Fitting an Antibody to a Type I Restriction Endonuclease Subunit M

How does an antibody grip a surface where greasy side chains lie among charged ones and bare backbone? Covering the nonpolar patches is favorable, but polar groups stripped of water need new partners. Our target is subunit M of a type I restriction endonuclease from Methylophilaceae, possibly just one domain of it.

Target sequence: MITATLKEHCDAHQLNITPFIDQYAYKQWGELSLDDIAANNDELNEVAGHVLGKYNLPTGEDIYIETSWSDVERYTVVMFCGER

Starting antibody Fv: VH: DVQLQESGPSLVKPSQTLSLTCSVTGDSISRKFWSWIRKFPGNRLEYMGYVFLEGKTKYNPSLKSRISITRDTSKNQYYLDLNSVTTEDTATYYCANGGREYWGQGTLVTVSA VL: DIVLTQSPATLSVTPGNSVSLSCRASQSVSRYLHWYQQKSHESPRLLIKYASFRESGIPSRFRGRGRGTRFRLSINSVETEDFGMYFCQQDDGFPYTFGGGTKLEIK

Structure prediction before any mutation:
Amino acid sequence: MITATLKEHCDAHQLNITPFIDQYAYKQWGELSLDDIAANNDELNEVAGHVLGKYNLPTGEDIYIETSWSDVERYTVVMFCGER
Amino acid sequence: DVQLQESGPSLVKPSQTLSLTCSVTGDSISRKFWSWIRKFPGNRLEYMGYVFLEGKTKYNPSLKSRISITRDTSKNQYYLDLNSVTTEDTATYYCANGGREYWGQGTLVTVSA
Amino acid sequence: DIVLTQSPATLSVTPGNSVSLSCRASQSVSRYLHWYQQKSHESPRLLIKYASFRESGIPSRFRGRGRGTRFRLSINSVETEDFGMYFCQQDDGFPYTFGGGTKLEIK
Repeated sequence: MITATLKEHCDAHQLNITPFIDQYAYKQWGELSLDDIAANNDELNEVAGHVLGKYNLPTGEDIYIETSWSDVERYTVVMFCGER
Repeated sequence: DVQLQESGPSLVKPSQTLSLTCSVTGDSISRKFWSWIRKFPGNRLEYMGYVFLEGKTKYNPSLKSRISITRDTSKNQYYLDLNSVTTEDTATYYCANGGREYWGQGTLVTVSA
Repeated sequence: DIVLTQSPATLSVTPGNSVSLSCRASQSVSRYLHWYQQKSHESPRLLIKYASFRESGIPSRFRGRGRGTRFRLSINSVETEDFGMYFCQQDDGFPYTFGGGTKLEIK
């Protein structure tokens, strides 16, 4: 899922975020600290957990890709840093 | 190293406009979210609103007709205007970035006749 | 508005003991729940983002857990610098809202 604010920006600037989603899917977490990278990797083996990747758009803004899961649900959100 | 600092009057009369400035150093404001938050006596915090790209804003509905948040990217500053204040607007006002990792020191504004 | 209810209102603890602070939301906020510390005469300090992500520079004794409507902040082996106010805050639904706070004080 992509937030409306980020989608409007991407549409207006013809930005393709698929390369960032691909990096994220291969556990390349982007511009995180080493501690945050380690925390994400530890979280991957949990029954319920949360991981976050950080990336910089060509237009200069930072975005998050985050996934939250449990035994009953899983969702991924793409949003601007600071939007939430 | 990002720093925020509030400035403006500490005393405002009822019915006047409360105007504050947040000065930001260590980062550009142009492509990020910037917020105003206030703390009332008694430790109640209220999110007032934000400003973003191209001056896009979002305001707490409790303040919608009274609040304006604007920015000046050439000065790296953003601003709060709160119209028609009453004593119930007495609070410590903070500026903060969109993710609230960085806060100003806060400025107490008292609304009194 | 989404109401965040923090409990207890005051928590007295001897340094070295562990505590758990509660935040409940009136509706699901997913993981968009953040924790702040505020000491007397200071600005709020972000401790935890997204329920469980510890901010840079925050000691590992602080741990956040929860999702949906029920969240906890744990502090293992409380240190003297940990005393102060703790607030939860949600940004899943606008307007963003804060809890009423828990005061952590020395026993």

All structures and binding outcomes here come from computation, and none has been measured. H: and L: mark the antibody's heavy and light chains, each numbered sequentially, while unprefixed residues belong to the target. Each mutant is compared with the parent sequence, the best design so far.

What happens with H:F33L, L:S30W and L:Y32H together? H:F33 rests on F80, G82 and E83, L:S30 touches Y75, and L:Y32 hydrogen-bonds to E66 while contacting M79 and R84. Predicted affinity falls. The tryptophan adds S68 and E73, but the leucine keeps only G82, and the histidine loses M79. Shrinking the two aromatics may cost more than the tryptophan repays.

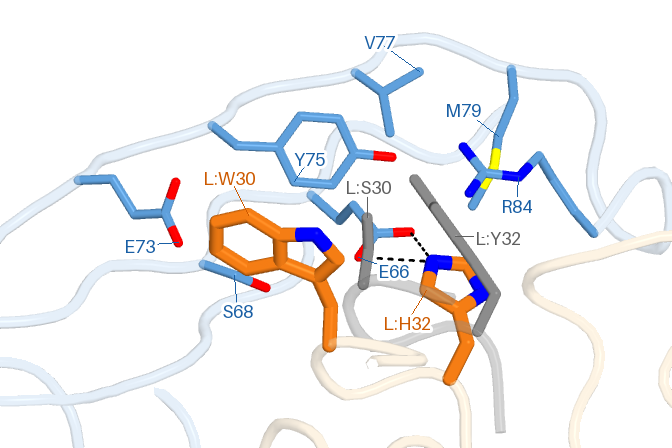
L:Y32H and L:S30W near E66, Y75 and M79, with old side chains gray, new ones orange and target residues blue. Throughout, dashed lines are the polar contacts of just the one model drawn; the text follows the consensus of the predictions, so the two can differ.

What about L:D92P with L:Y96L, both in CDR-L3? The aspartate forms a salt bridge with R84, and the tyrosine hydrogen-bonds to the backbone of E83. Predicted affinity decreases. Neither replacement holds a lasting contact, so the loop probably misses its polar attachments, and proline may also distort it.

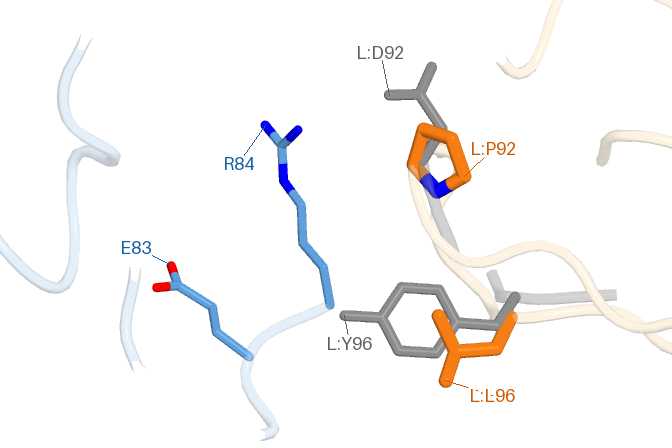
L:D92P and L:Y96L beside E83 and R84.

Suppose we make L:D91E and L:Y96I, where the aspartate lies against R84 and the tyrosine bonds to the E83 backbone? Predicted affinity falls. The mutant cannot be placed reliably on the target, so there are no contacts to explain why.

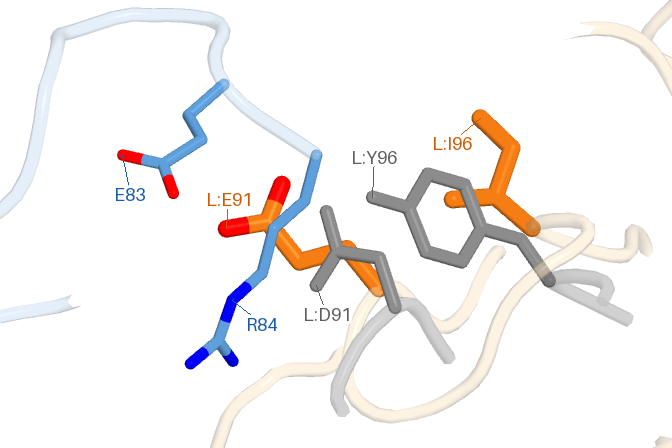
L:D91E and L:Y96I with E83 and R84.

What does H:F33I do alone, replacing the CDR-H1 ring that covers F80, G82 and E83? Predicted affinity holds about steady, and the parent sequence stays. Isoleucine keeps G82 and E83 but lets go of F80, while H:K32 gains a salt bridge to D62. The ring appears dispensable.

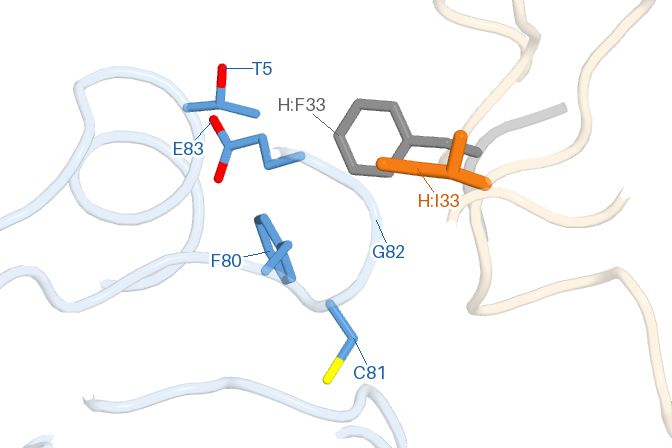
H:F33I near F80, G82 and E83.

And if H:F33I comes with H:R31K and L:D91T? Besides the ring's contacts, these touch the arginine's salt bridge to E61 and hydrogen bond to the T59 backbone, and the aspartate's contact with R84. Predicted affinity rises, and all three changes enter the parent sequence. Lysine preserves both polar links. Threonine adds a hydrogen bond to the R84 backbone, H:R100 and the L:D92 backbone also bond to R84, and L:K49 bonds to Y64. That richer network is a plausible cause, though no single change can claim the gain.

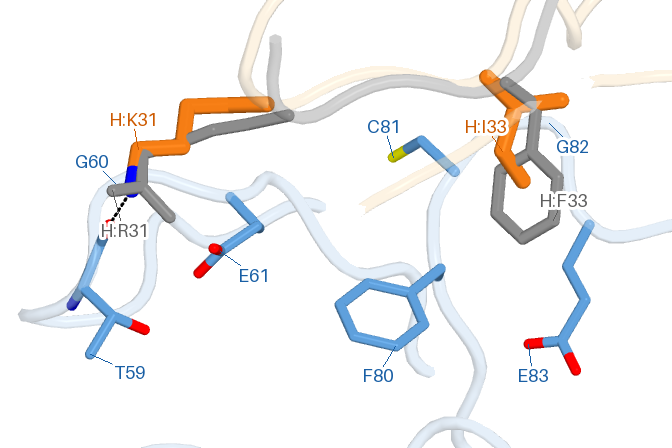
H:R31K and H:F33I with T59, E61, F80 and E83.

How does H:K32F fare alongside L:T91V? The lysine only grazes D62, and the threonine bonds to the R84 backbone. Predicted affinity decreases. Phenylalanine also just brushes D62, while valine touches R84 without bonding to it. Valine has nearly threonine's shape, so the missing hydroxyl is a suspect, as is the lost positive charge near D62.

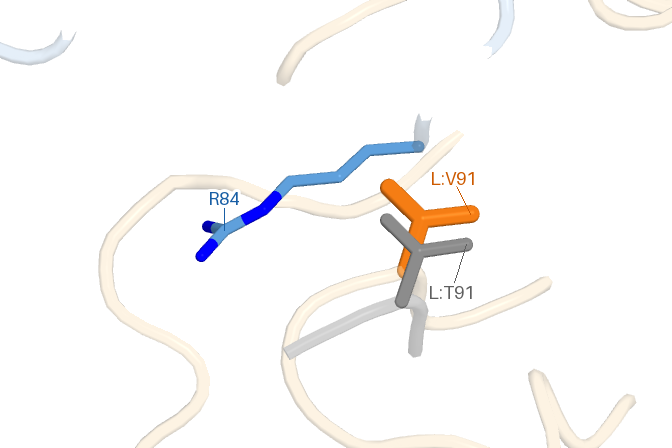
L:T91V next to R84.

What follows from H:I33F with L:Y96L, when the isoleucine touches E83 and the tyrosine bonds to its backbone? Predicted affinity is essentially unchanged, so neither is kept. The restored ring regains F80 and G82, while the leucine makes no stable contact. Either both changes matter little or they offset each other.

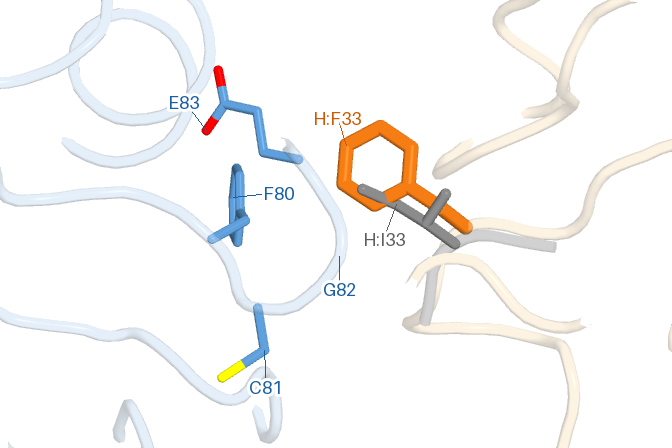
H:I33F near F80, G82 and E83.

Now what of H:F52V, L:R54K and L:Y96L? H:F52 in CDR-H2 lies against T5 and F80, L:R54 has no regular partner on the target, and L:Y96 bonds to the E83 backbone. Predicted affinity falls sharply. None of the new residues engages the target, and H:R100 loses its bond to R84. Since L:Y96L was just tolerated in other company, the likeliest cause is that valine is too short to cover T5 and F80.

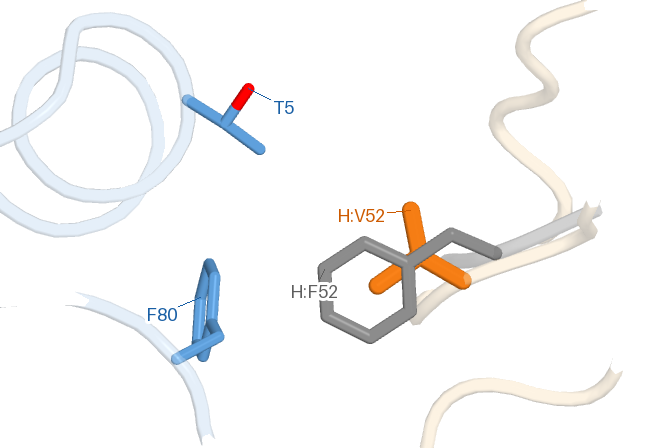
H:F52V with T5 and F80.

What if we pair H:F52W with L:Y50D? The phenylalanine covers T5 and F80, and the CDR-L2 tyrosine spans L52, Y64 and M79 while bonding to the R84 backbone. Predicted affinity decreases steeply, and no dependable bound arrangement emerges. We can only speculate that aspartate suits that greasy patch poorly, or that tryptophan crowds its site.

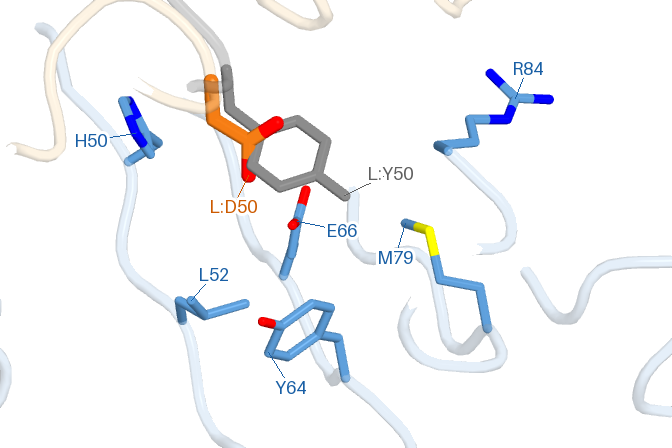
L:Y50D among H50, L52, Y64, M79 and R84.

Where do H:G98N and L:T91R take us? The CDR-H3 glycine skims G82, and the threonine bonds to the R84 backbone. Predicted affinity barely moves, and the parent sequence stands. Asparagine settles against G82, and arginine bonds to the G82 backbone while still touching R84. These gains may balance the hydrogen bonds lost to R84 and Y64.

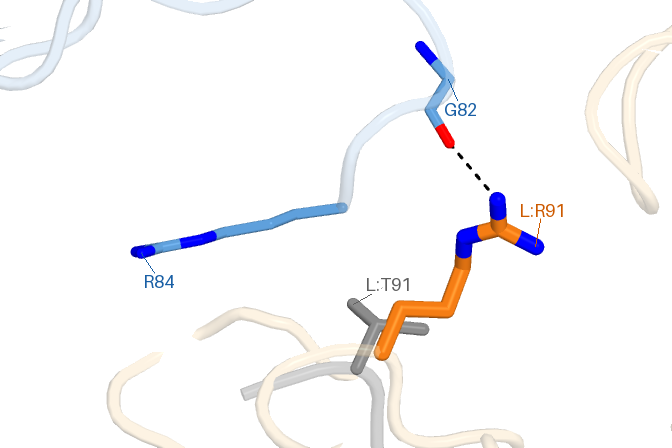
L:T91R with G82 and R84.

What comes of H:K31R, L:T91D and L:Y96L? The lysine holds T59 and E61, while the threonine and tyrosine bond to the backbones of R84 and E83. There is a large fall in predicted affinity. Arginine reproduces the lysine's contacts, but both light-chain hydrogen bonds vanish, along with the one from H:R100. The trouble probably lies at this end of the target, where neither aspartate nor leucine offers a hydrogen-bond donor in its side chain.

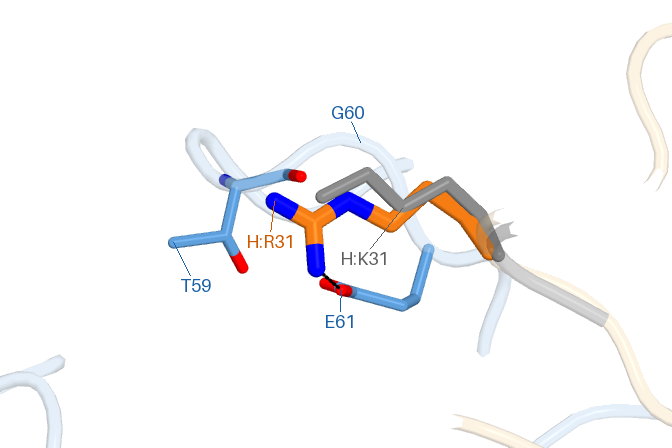
H:K31R beside T59, G60 and E61.

What does the single change L:F53L do to a CDR-L2 position that rests on H50, V51 and L52? Predicted affinity increases, and the leucine is carried forward. It retains H50 and L52 and gives up V51, while hydrogen bonds to Y75 and Y64 disappear elsewhere. The contacts do not explain the gain, though a smaller side chain may sit more comfortably on this strand.

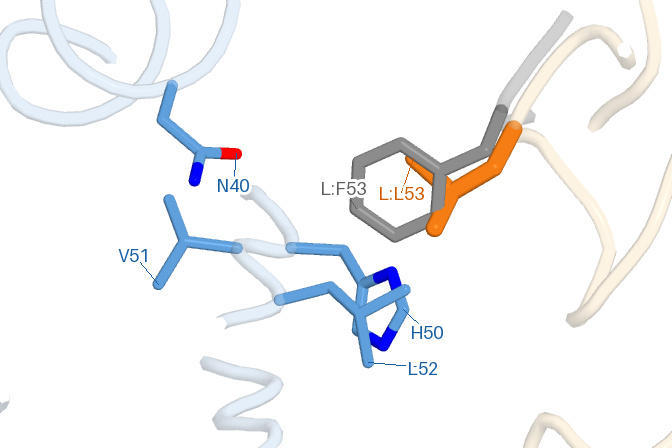
L:F53L near H50, V51 and L52.

How about L:Y96F, which removes just the hydroxyl from the tyrosine bonded to the E83 backbone? Predicted affinity stays level, and the change is not adopted. The ring remains in faint contact with E83 and R84, and H:I33 picks up G82. This hydrogen bond seems worth little, perhaps because water serves as well.

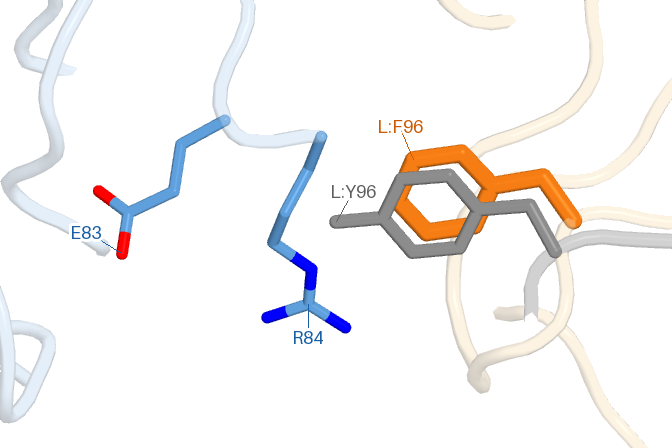
L:Y96F with E83 and R84.

What should we expect from H:L53F with L:Y96L, given that the leucine touches E61 and the tyrosine bonds to the E83 backbone? Predicted affinity falls. The new phenylalanine reaches H9 and F80 as well as E61, but L:L96 loses touch with the target. Extra contact need not mean a better fit, and the loss of the ring at L:96 may also count.

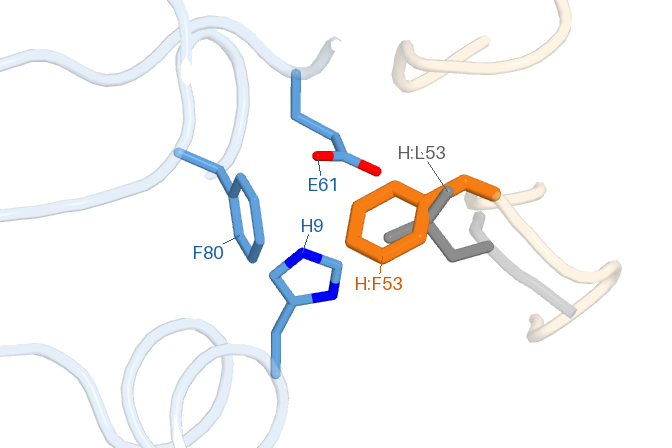
H:L53F among H9, E61 and F80.

And L:Y32F with L:Y50W? The first tyrosine hydrogen-bonds to E66, and the second covers H50, Y64 and M79 while bonding to the R84 backbone. Predicted affinity decreases greatly. Phenylalanine keeps only R84, and tryptophan trades M79 for L52 and makes no hydrogen bond. Both positions are still aromatic, which suggests that one or both hydroxyls matter, although tryptophan's bulk could contribute.

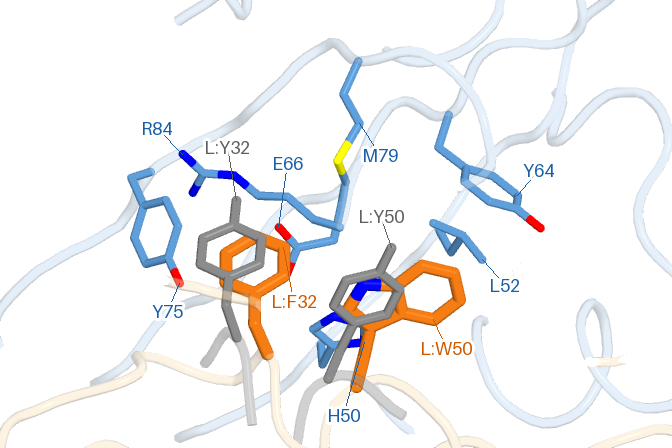
L:Y50W and L:Y32F with Y64, E66, M79 and R84.

What happens when L:S30L accompanies L:Y96F? The CDR-L1 serine now has no persistent contact, and the tyrosine bonds to the E83 backbone. Predicted affinity rises, and both changes are kept. Leucine lies against Y75, the neighboring L:R31 backbone gains a hydrogen bond to Y75, and the phenylalanine again just brushes E83 and R84. Because L:Y96F alone was neutral, the gain probably comes from leucine covering the Y75 ring.

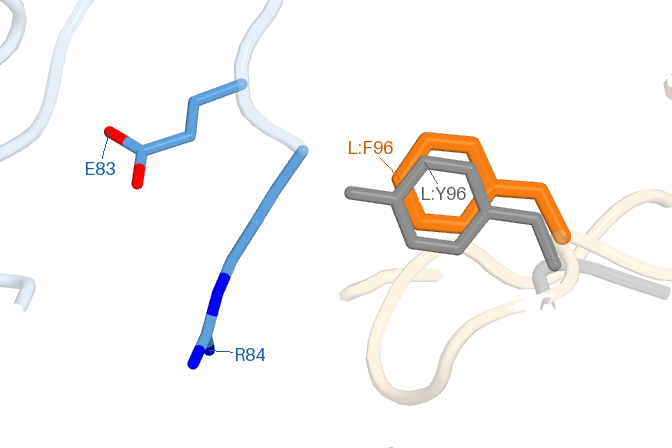
L:Y96F beside E83 and R84.

This mutant is the best overall, with predicted affinity far above the start and a confidently modelled interface. It carries H:R31K, H:F33I, L:S30L, L:F53L, L:D91T and L:Y96F.

Final sequence: VH: DVQLQESGPSLVKPSQTLSLTCSVTGDSISKKIWSWIRKFPGNRLEYMGYVFLEGKTKYNPSLKSRISITRDTSKNQYYLDLNSVTTEDTATYYCANGGREYWGQGTLVTVSA VL: DIVLTQSPATLSVTPGNSVSLSCRASQSVLRYLHWYQQKSHESPRLLIKYASLRESGIPSRFRGRGRGTRFRLSINSVETEDFGMYFCQQTDGFPFTFGGGTKLEIK

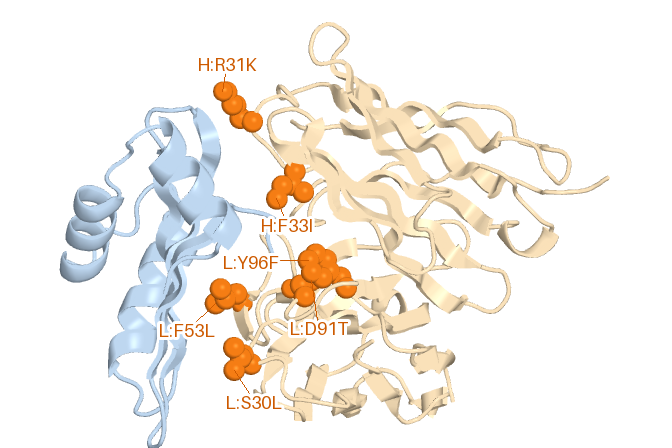
The final complex, with the target pale blue, the antibody pale orange and the changed side chains as orange spheres.

So what does this target want? The predictions favor polar partners around R84: threonine at L:91 and arginine at H:100 for its backbone, and aspartate at L:92 for its charge. They favor tyrosine at L:32 for E66, tyrosine at L:50 over Y64 and M79, and phenylalanine at H:52 over T5 and F80. Positive side chains at H:31 and H:32 complement E61 and D62, while leucine suits L:30 against Y75 and L:53 against H50 and L52. H:33 accepts isoleucine or phenylalanine, and L:96 can do without its hydroxyl.

The predictions discourage acids at L:91, proline at L:92, resizing H:F52, and replacing the tyrosines at L:32 and L:50. Aliphatic residues at L:96 never appear in an improved mutant. These warnings all come from combined changes, so the blame on any one position remains an inference.